# Substitutions in a minibinder against an IS200-like transposase domain

A tyrosine on a target helix lies near the middle of this site, beside strands that display histidines and phenylalanines. The target is a bacterial transposase IS200-like domain-containing protein, and the binder is a 69-residue minibinder that meets it mainly through helix 2. All structures and outcomes here are computed predictions, so real binding may differ.

Target sequence: MICKKNIRLKEYDYSTNGYYFVTICTNYRKSYLNNEKVKKVVVTELARLSYLKGIKIDFYVIMPEHIHVIIILEDSAYSLFEILRRFKSKTTVLVKKIANQGWQLQKLWQPNYFEHIIRNEKALGKIREYIKNNPGEEVNSFDKFYGTV

Starting binder: MTEIERRVLRDMDAADPNDPNDLALAMTASSDAKQRYEREHGPRSLSREFLRRFRRRMRRLARLLEALR

Predicted starting complex, target first:
Amino acid sequence: MICKKNIRLKEYDYSTNGYYFVTICTNYRKSYLNNEKVKKVVVTELARLSYLKGIKIDFYVIMPEHIHVIIILEDSAYSLFEILRRFKSKTTVLVKKIANQGWQLQKLWQPNYFEHIIRNEKALGKIREYIKNNPGEEVNSFDKFYGTV
Amino acid sequence: MTEIERRVLRDMDAADPNDPNDLALAMTASSDAKQRYEREHGPRSLSREFLRRFRRRMRRLARLLEALR
């Protein structure tokens, strides 16, 4: 499956300015993100990444078992790996608090993720269109362009 | 196989083997289409023939993408 093994470019500096197409999968592809409280935590924490200097969230979609997101790095103090590690860690902690009220969560996310460095404007347009047209539970709130996401 | 299953495989085969963006998108889109089908029709709804062909194509796309770095 797309998220099972992380094959990173060892010679690439993942703090480099650019657009990164990222897929993050739930553990065992469980439909954890169908839960509205969990989805809200994930969307909120995804948006909060833009408060870090040099990081913006472009387009995203929340599927029952994974998310797709375009992350923009521009003079970021953090690598993509550090950003995603923070996101996974924070969301796991918050979701476990919810889980303790009705079900037990061992692990929210798979340890790896799929990433692709978007190489040109044409590719960016295609990937944005894919995300926008994806029939997910939460397609980015593009129609309400207020704030920093 | 169903028409949806055949279309997924066809779309995977249509990816440009020399375009890393197209390969990455094909891997992503085909995985999403498979999961969407399973959500709508149940976890055992996909044929064994489709699953075999899908896994083979996914491995091919991954190899091509890795080779382009």
């Amino acid at each position: 499956m797309i998220c099972k093994k992380n094959i990173r470019l060892k010679e690439y500096d993942y703090s480099t300015n650019g657009y990164y197409f990222v897929t993050i999968c739930t553990n065992y592809r469980k439909s954890y993100l169908n839960n509205e409280k969990v989805k809200k935590v994930v969307v909120t924490e995804l948006a909060r990444l833009s408060y870090l200097k040099g990081i913006k969230i472009d387009f995203y979609v929340i599927m029952p078992e994974h998310i797709h997101v375009i992350i923009i790095l521009e003079d970021s103090a953090y690598s993509l790996f550090e950003i995603l590690r923070r996101f996974k860690s924070k969301t796991t902690v918050l979701v476990k608090k919810i889980a303790n009220q009705g079900w037990q969560l061992q692990k929210l996310w798979q340890p790896n993720y799929f990433e692709h460095i978007i190489r040109n404007e044409k590719a960016l347009g295609k990937i944005r269109e894919y995300i926008k047209n994806n029939p997910g539970e939460e397609v980015n709130s593009f129609d309400k362009f207020y704030g920093t996401v | 196989m169903t028409e949806i299953e055949r279309r997924v495989l066809r779309d995977m085969d249509a990816a440009d083997p020399n375009d890393p963006n197209d390969l990455a998108l094909a891997m992503t889109a085909s995985s999403d289409a498979k999961q969407r089908y399973e959500r709508e029709h149940g976890p055992r709804s996909l044929s064994r023939e489709f699953l075999r062909r899908f896994r083979r194509r996914m491995r091919r796309l991954a190899r091509l993408l890795e080779a382009l770095r």

Each round makes substitutions in the template, the best binder so far.

## Round 1: Ala29→Lys

Ala29, in binder helix 2, rests against that tyrosine, target Tyr130. Is predicted binding enhanced by Ala29→Lys?

Prediction: Yes, enhanced, and Lys29 enters the template. It keeps the Tyr130 contact, perhaps covering more of the ring with its longer chain. Binder Arg69 also gains a hydrogen bond to target Tyr14.

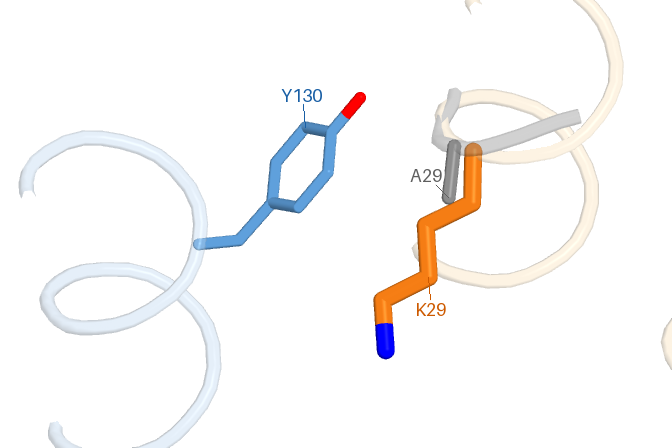
Ala29→Lys beside target Tyr130, with the old side chain gray, the new one orange and target residues blue. Here and below, any dashes link polar atoms that lie close in one sampled model; the text follows the consensus of the predictions, so the two can differ.

## Round 2: Pro20→Ala + Asp22→Ala

Early in helix 2, Pro20 grazes target His116 and Arg119, while binder Asp22 has no steady partner. Is complex formation favoured or disfavoured by alanine at both?

Prediction: Strongly disfavoured. The binder can no longer be placed with confidence. Since so little direct contact is at stake, the cause may lie in the binder's own shape.

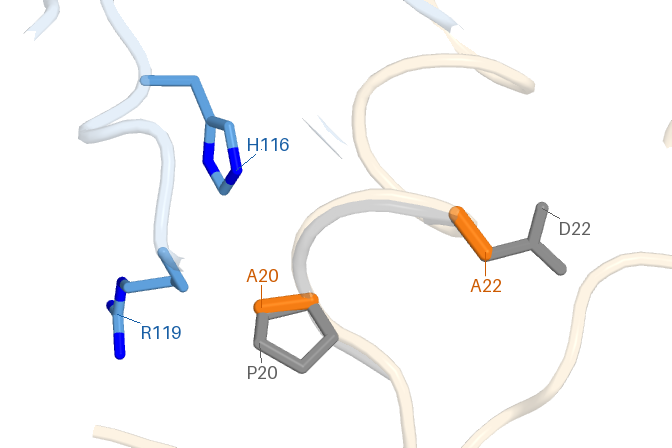
Pro20→Ala + Asp22→Ala laid onto the template's pose, near target His116 and Arg119.

## Round 3: Arg36→Glu + Arg69→Leu

Arg36 in helix 2 brushes target Pro135. The binder's terminal Arg69 touches target Leu9, hydrogen-bonds to Tyr14 and the Ile7 backbone, and forms a salt bridge with Glu115. What is this pair's expected effect on binding?

Prediction: Negative. Glu36 finds no partner and Leu69 keeps only target Leu9, although binder Leu25 gains target Ile127. Losing Arg69's polar contacts is a plausible cause, but Glu36 may contribute.

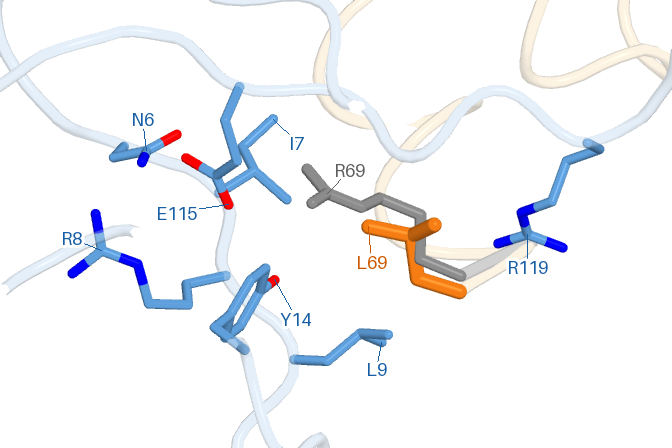
Arg69→Leu with target Ile7, Leu9, Tyr14 and Glu115.

## Round 4: Pro20→Ala

Pro20, lightly touching target His116 and Arg119, now changes alone. At best estimate, does alanine strengthen, weaken or preserve binding?

Prediction: Greatly weakens it. Again no reliable placement emerges, so this substitution is enough to reproduce round 2. Proline's rigid ring may set the start of helix 2.

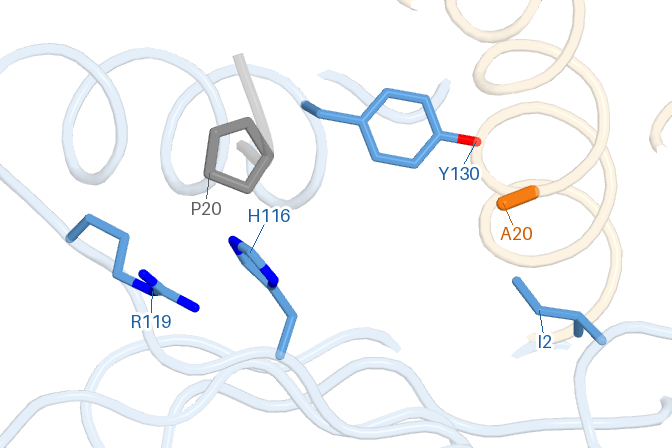
Pro20→Ala laid onto the template's pose, with target His116 and Arg119.

## Round 5: Asn21→Arg + Thr28→Asp

In helix 2, Asn21 hydrogen-bonds to target His116 and the Arg119 backbone, and binder Thr28 lies against target Phe21. Weaker or stronger: predicted binding with both substitutions?

Prediction: Much weaker, with no dependable model of the complex. Arginine may crowd and repel target Arg119, and aspartate may bury a charge against Phe21. Either could be responsible.

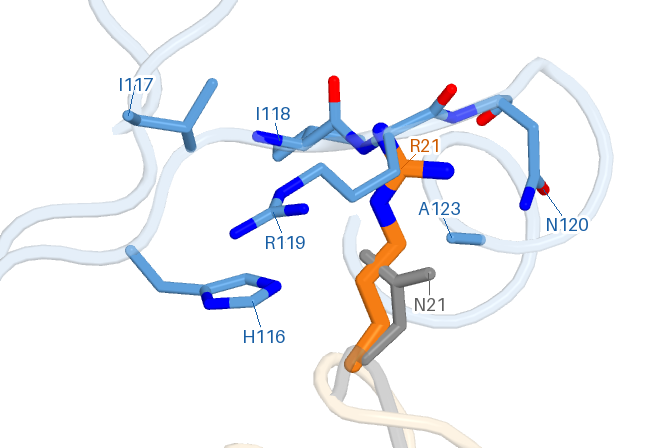
Asn21→Arg laid onto the template's pose, near target His116, Arg119 and Ala123.

## Round 6: Ala24→Leu + Glu66→Lys

Ala24 in helix 2 sits against target Phe114 and His116, and Glu66 in binder helix 3 skims target Ile7. Does this pair enhance predicted binding?

Prediction: No, it is diminished. Leu24 adds target Phe21 and Lys66 has no steady contact, while binder Ser31, Gln35 and Arg69 each lose an interaction. The bulkier leucine may prop the helix away, though its effect is not isolated.

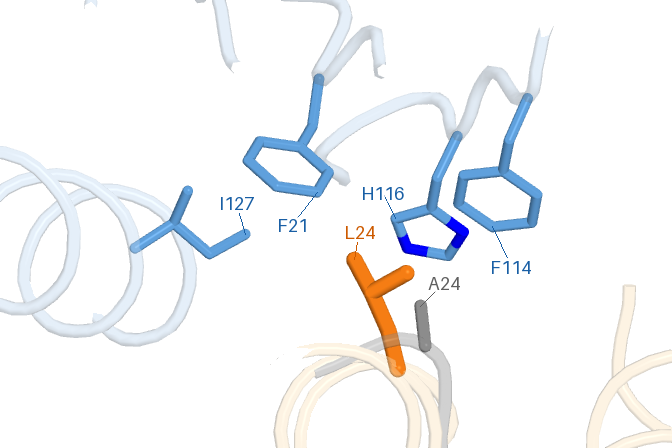
Ala24→Leu among target Phe21, Phe114 and His116.

## Round 7: Lys29→Ile

Binder Lys29 lies along target Tyr130. Is complex formation favoured or disfavoured by isoleucine here?

Prediction: Strongly disfavoured, and the binder's position becomes uncertain. Alanine and lysine both suit helices, whereas isoleucine branches next to the backbone and may strain helix 2 or crowd the tyrosine.

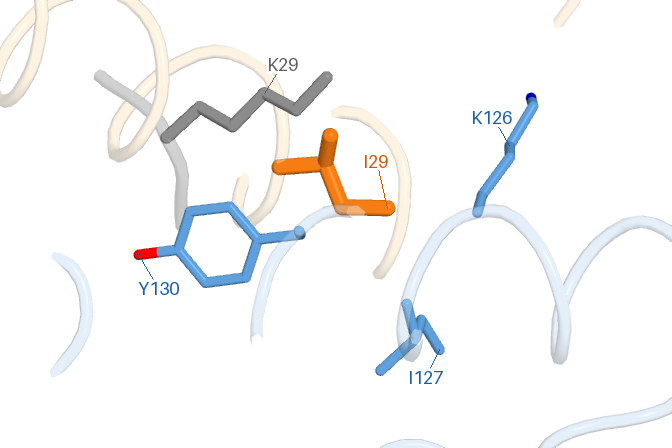
Lys29→Ile with target Lys126, Ile127 and Tyr130.

## Round 8: Asn21→Asp + Arg36→Ala

Binder Asn21 contacts target His116, Arg119 and Ala123, while binder Arg36 just reaches target Pro135. What is this pair's expected effect on binding?

Prediction: Positive, and both join the template. Asp21 keeps the same hydrogen bonds, and Ala36 meets target Phe145. In binder helix 1, Ile4 and Val8 gain target Phe142, with Val8 also reaching target Tyr146. The negative charge may complement Arg119, and alanine may make room for the aromatic rings, but neither can be credited alone.

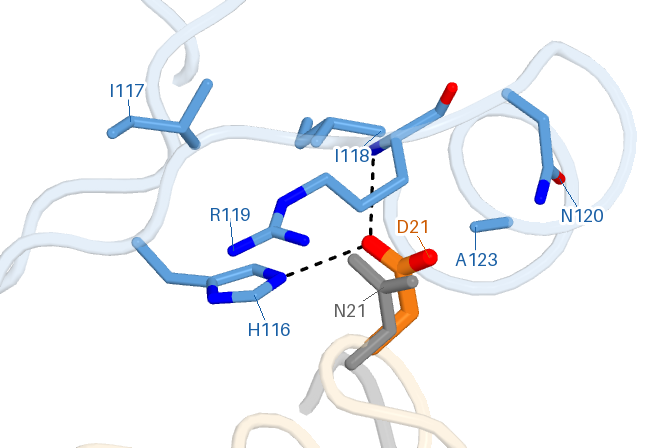
Asn21→Asp with target His116, Arg119 and Ala123.

## Round 9: Thr28→Val + Arg44→Ser

Thr28 touches target Phe21, and Arg44, in a binder loop, has no steady target contact. Is this pair estimated to strengthen, weaken or preserve binding?

Prediction: Weaken it. Val28 adds target Ile2 and Phe114, but binder Val8, Met27 and Asp32 each lose an aromatic contact. Valine may reseat the helix, or Ser44 may alter the loop.

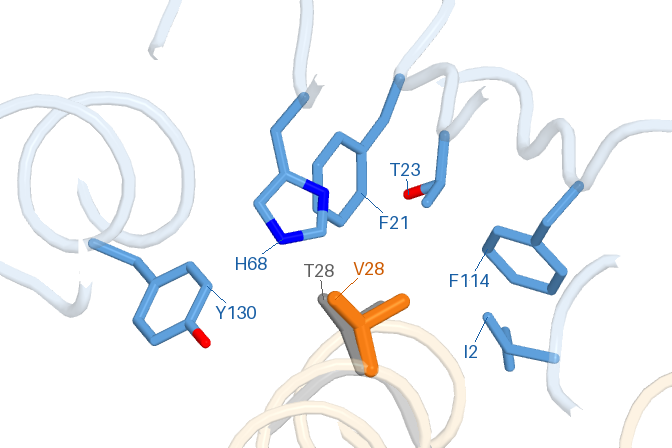
Thr28→Val with target Ile2, Phe21 and Phe114.

## Round 10: Arg7→His

Arg7 in helix 1 leans on target Val149. Weaker or stronger: predicted binding with histidine?

Prediction: Neither, and the template stays. His7 loses that contact, and binder Ile4 and Val8 leave the target's rings, while binder Thr28 gains target His68. These helix 1 contacts seem dispensable.

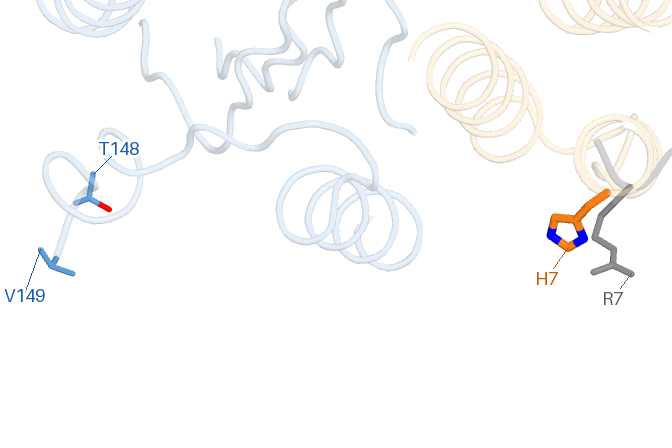
Arg7→His near target Thr148 and Val149.

## Round 11: Leu25→Ile + Glu38→Tyr

In helix 2, Leu25 nestles against target Lys126 and Tyr130, while binder Glu38 lacks a partner. Is predicted binding enhanced by this pair?

Prediction: No, diminished. Ile25 trades target Tyr130 for Ile127, and binder Tyr38 remains unengaged. Despite gains at binder Lys29 and Asp32, Asp21 loses target Arg119. Isoleucine's branching may tilt the helix, though Tyr38 could also matter.

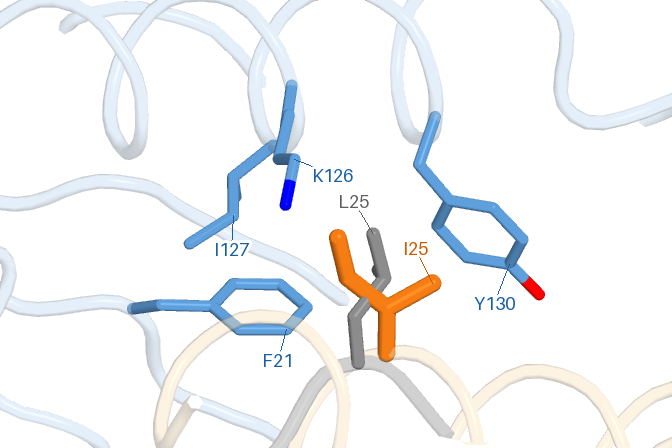
Leu25→Ile with target Lys126, Ile127 and Tyr130.

## Round 12: Asp32→Gly + Leu65→Val

Asp32 in helix 2 hydrogen-bonds to target His66, His68 and Tyr130. Leu65 in binder helix 3 touches target Phe114. Do these substitutions favour or disfavour complex formation?

Prediction: They strongly disfavour it. Gly32 only grazes target Tyr130, Val65 loses contact, and the binder shifts, with its Ile4 and Val8 disengaging. The missing hydrogen bonds are a likely cause, possibly compounded by glycine's flexibility and the shorter valine.

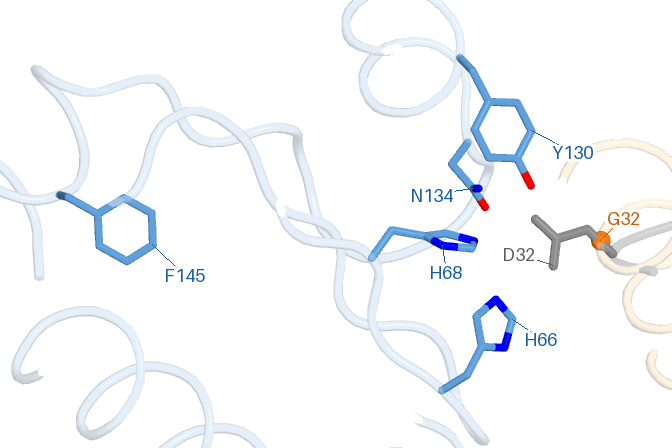
Asp32→Gly with target His66, His68 and Tyr130.

## Round 13: Ser31→Gly + Arg69→Tyr

Ser31 in helix 2 touches target Ile2, and in this template binder Arg69 touches only target Leu9. What is the pair's expected effect on binding?

Prediction: Neutral, so neither is kept. Gly31 loses its contact. Tyr69 retains target Leu9, reaches Arg119, and hydrogen-bonds to His116 and the Ile117 backbone. Gain and loss may cancel, or both may matter little.

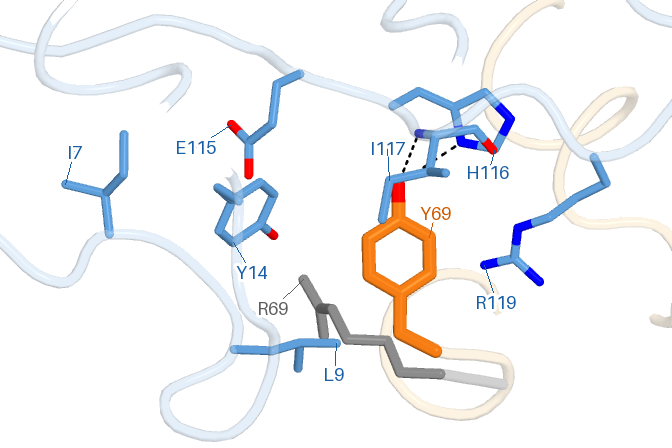
Arg69→Tyr with target Leu9, His116, Ile117 and Arg119.

## Round 14: Asp32→Glu

Binder Asp32 links target His66, His68 and Tyr130 and also touches Phe145. At best estimate, does glutamate strengthen, weaken or preserve binding?

Prediction: Greatly weakens it. Glu32 still bonds to both histidines but loses the Tyr130 hydrogen bond and Phe145 contact, and binder Ile4 and Val8 come away. With charge unchanged, the extra length is the likely problem.

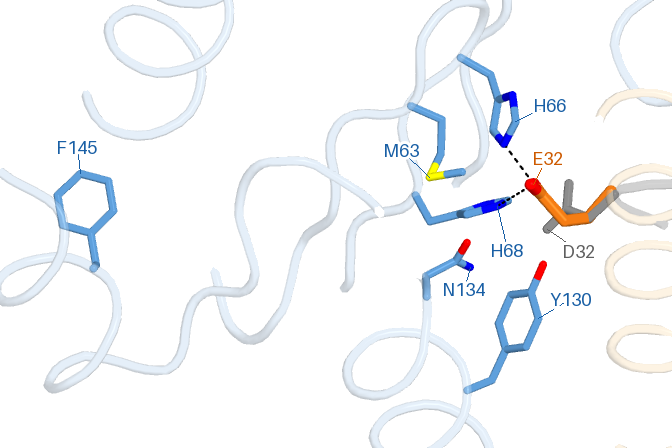
Asp32→Glu with target His66, His68, Tyr130 and Phe145.

## Round 15: Ala24→Thr + Glu38→Tyr

Ala24 fits against target Phe114 and His116, while binder Glu38 makes no lasting contact. Weaker or stronger: predicted binding with this pair?

Prediction: Weaker. Thr24 adds target Phe21 and a hydrogen bond to His116, but binder Met27 loses target Phe114, and Tyr38 adds nothing. As in round 6, position 24 may lack room, although Tyr38 also appears in two losing pairs.

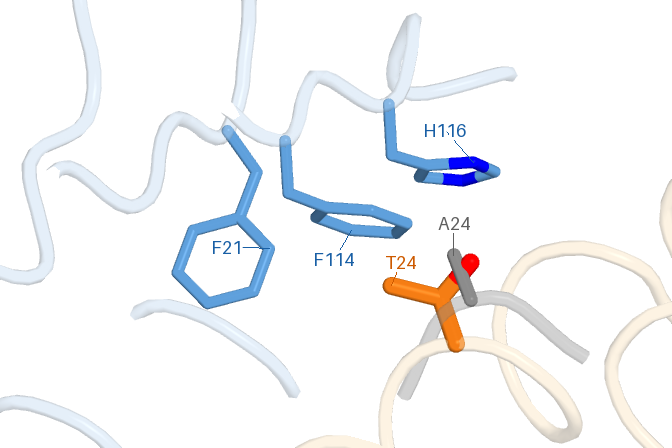
Ala24→Thr with target Phe21, Phe114 and His116.

## Round 16: Ala33→Ile + Ala36→Arg

In helix 2, Ala33 faces target Phe142, Phe145 and Tyr146, and binder Ala36 shares Phe145. Do the larger side chains enhance predicted binding?

Prediction: No, it is essentially unaltered, and the alanines stay. Ile33 keeps the same partners, while Arg36 meets target Pro135 and bonds to the Gly136 and Glu138 backbones. Contacts lost at binder Val8, Asp11 and Asp32 may offset this.

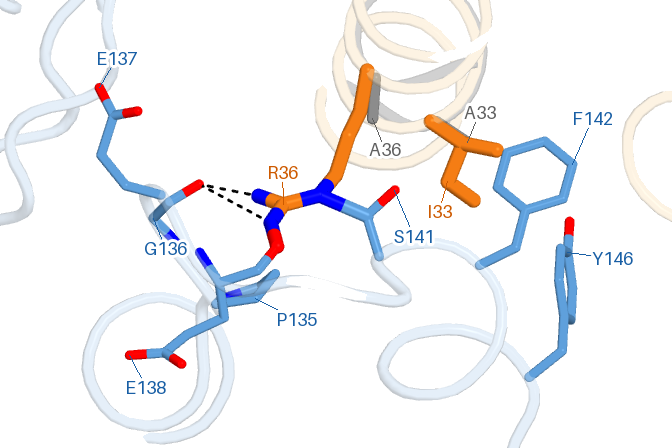
Ala33→Ile + Ala36→Arg with target Pro135, Gly136, Glu138, Phe142 and Tyr146.

## Round 17: Val8→Thr + Arg39→Leu

Val8 in helix 1 touches target Phe142 and Tyr146. Arg39 in binder helix 2 rests on target Pro64 and forms a salt bridge with Glu65. Is complex formation favoured or disfavoured by this pair?

Prediction: Neither, and the template stands. Thr8 disengages, Leu39 keeps only target Pro64, and binder Asp11, Asp32 and Ala33 each shed a contact. The salt bridge may count for little because water competes for its charges.

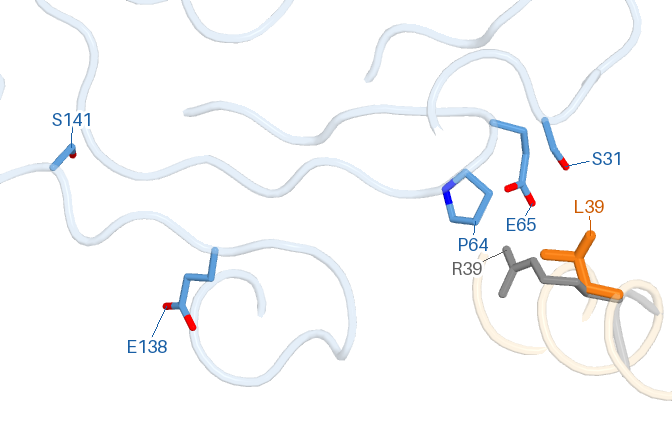
Arg39→Leu with target Pro64 and Glu65.

## Round 18: Asp32→Asn + Glu40→Pro

Asp32 bonds to target His66, His68 and Tyr130, and Glu40, late in binder helix 2, brushes target Val139. How is this pair expected to affect binding?

Prediction: Negatively, by a large margin. Asn32 keeps those hydrogen bonds, yet binder Ile4 and Val8 detach, and Pro40 has no target contact. The lost charge at 32 may matter, or proline may distort the helix.

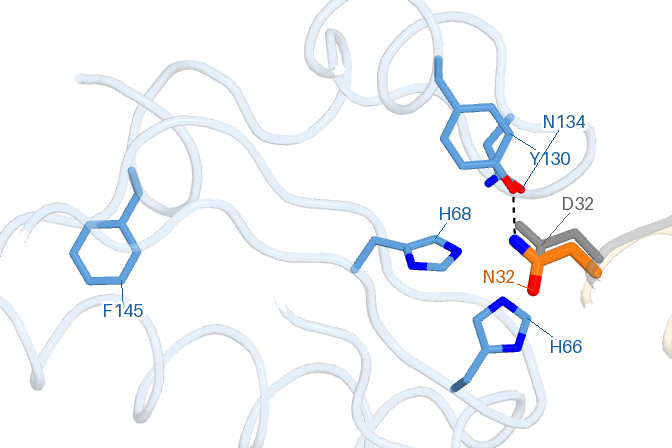
Asp32→Asn with target His66, His68 and Tyr130.

## Round 19: Ile4→Val

Ile4 in helix 1 touches target Phe142. Is the shorter valine estimated to strengthen, weaken or preserve binding?

Prediction: Preserve it, leaving the template unchanged. Val4 loses that contact, and binder Val8 and Asp11 lose their aromatic partners, again suggesting that helix 1 contributes little.

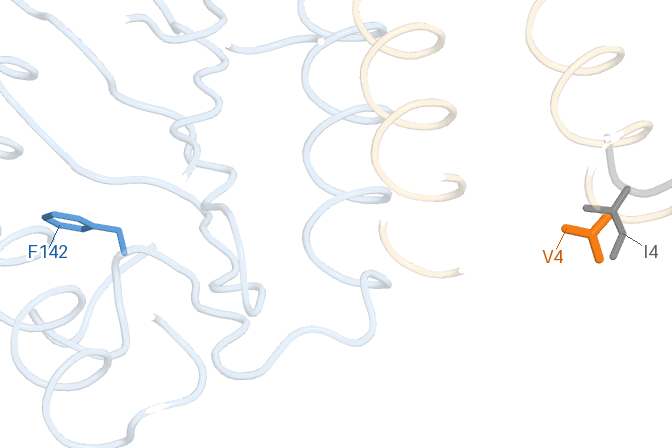
Ile4→Val beside target Phe142.

## The resulting design

The best design is that of round 8, carrying Asn21→Asp + Ala29→Lys + Arg36→Ala. It is predicted to be far better than the start, with a confidently modelled interface.

Final binder: MTEIERRVLRDMDAADPNDPDDLALAMTKSSDAKQAYEREHGPRSLSREFLRRFRRRMRRLARLLEALR

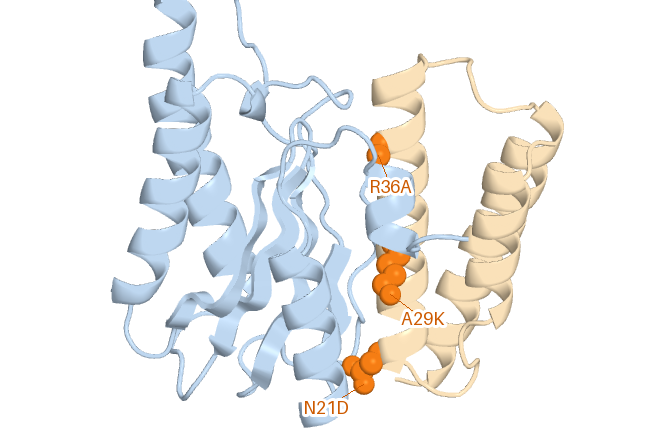
The final complex, with the target pale blue, the binder pale orange and side chains that differ from the start as orange spheres.

## What this target wants

The predictions favour an interface carried by binder helix 2. Aspartate at 32 has the reach to link target His66, His68 and Tyr130, and every variant replacing it fares far worse. They also favour proline at 20, a short hydrogen-bonding residue at 21 beside target His116 and Arg119, and lysine at 29 against target Tyr130.

Paired substitutions give more tentative support to binder Ala24, Leu25 and Thr28 along the target's aromatic surface. Binder positions 4, 7, 8, 31, 33, 36, 39 and 69 each tolerate some change.

The predictions argue against alanine at 20, isoleucine at 29 and glutamate at 32 and, less certainly, against arginine at 21, bulk at 24 and charge at 28. Extra contacts alone do not ensure better predicted binding, and keeping helix 2 well seated appears to matter more.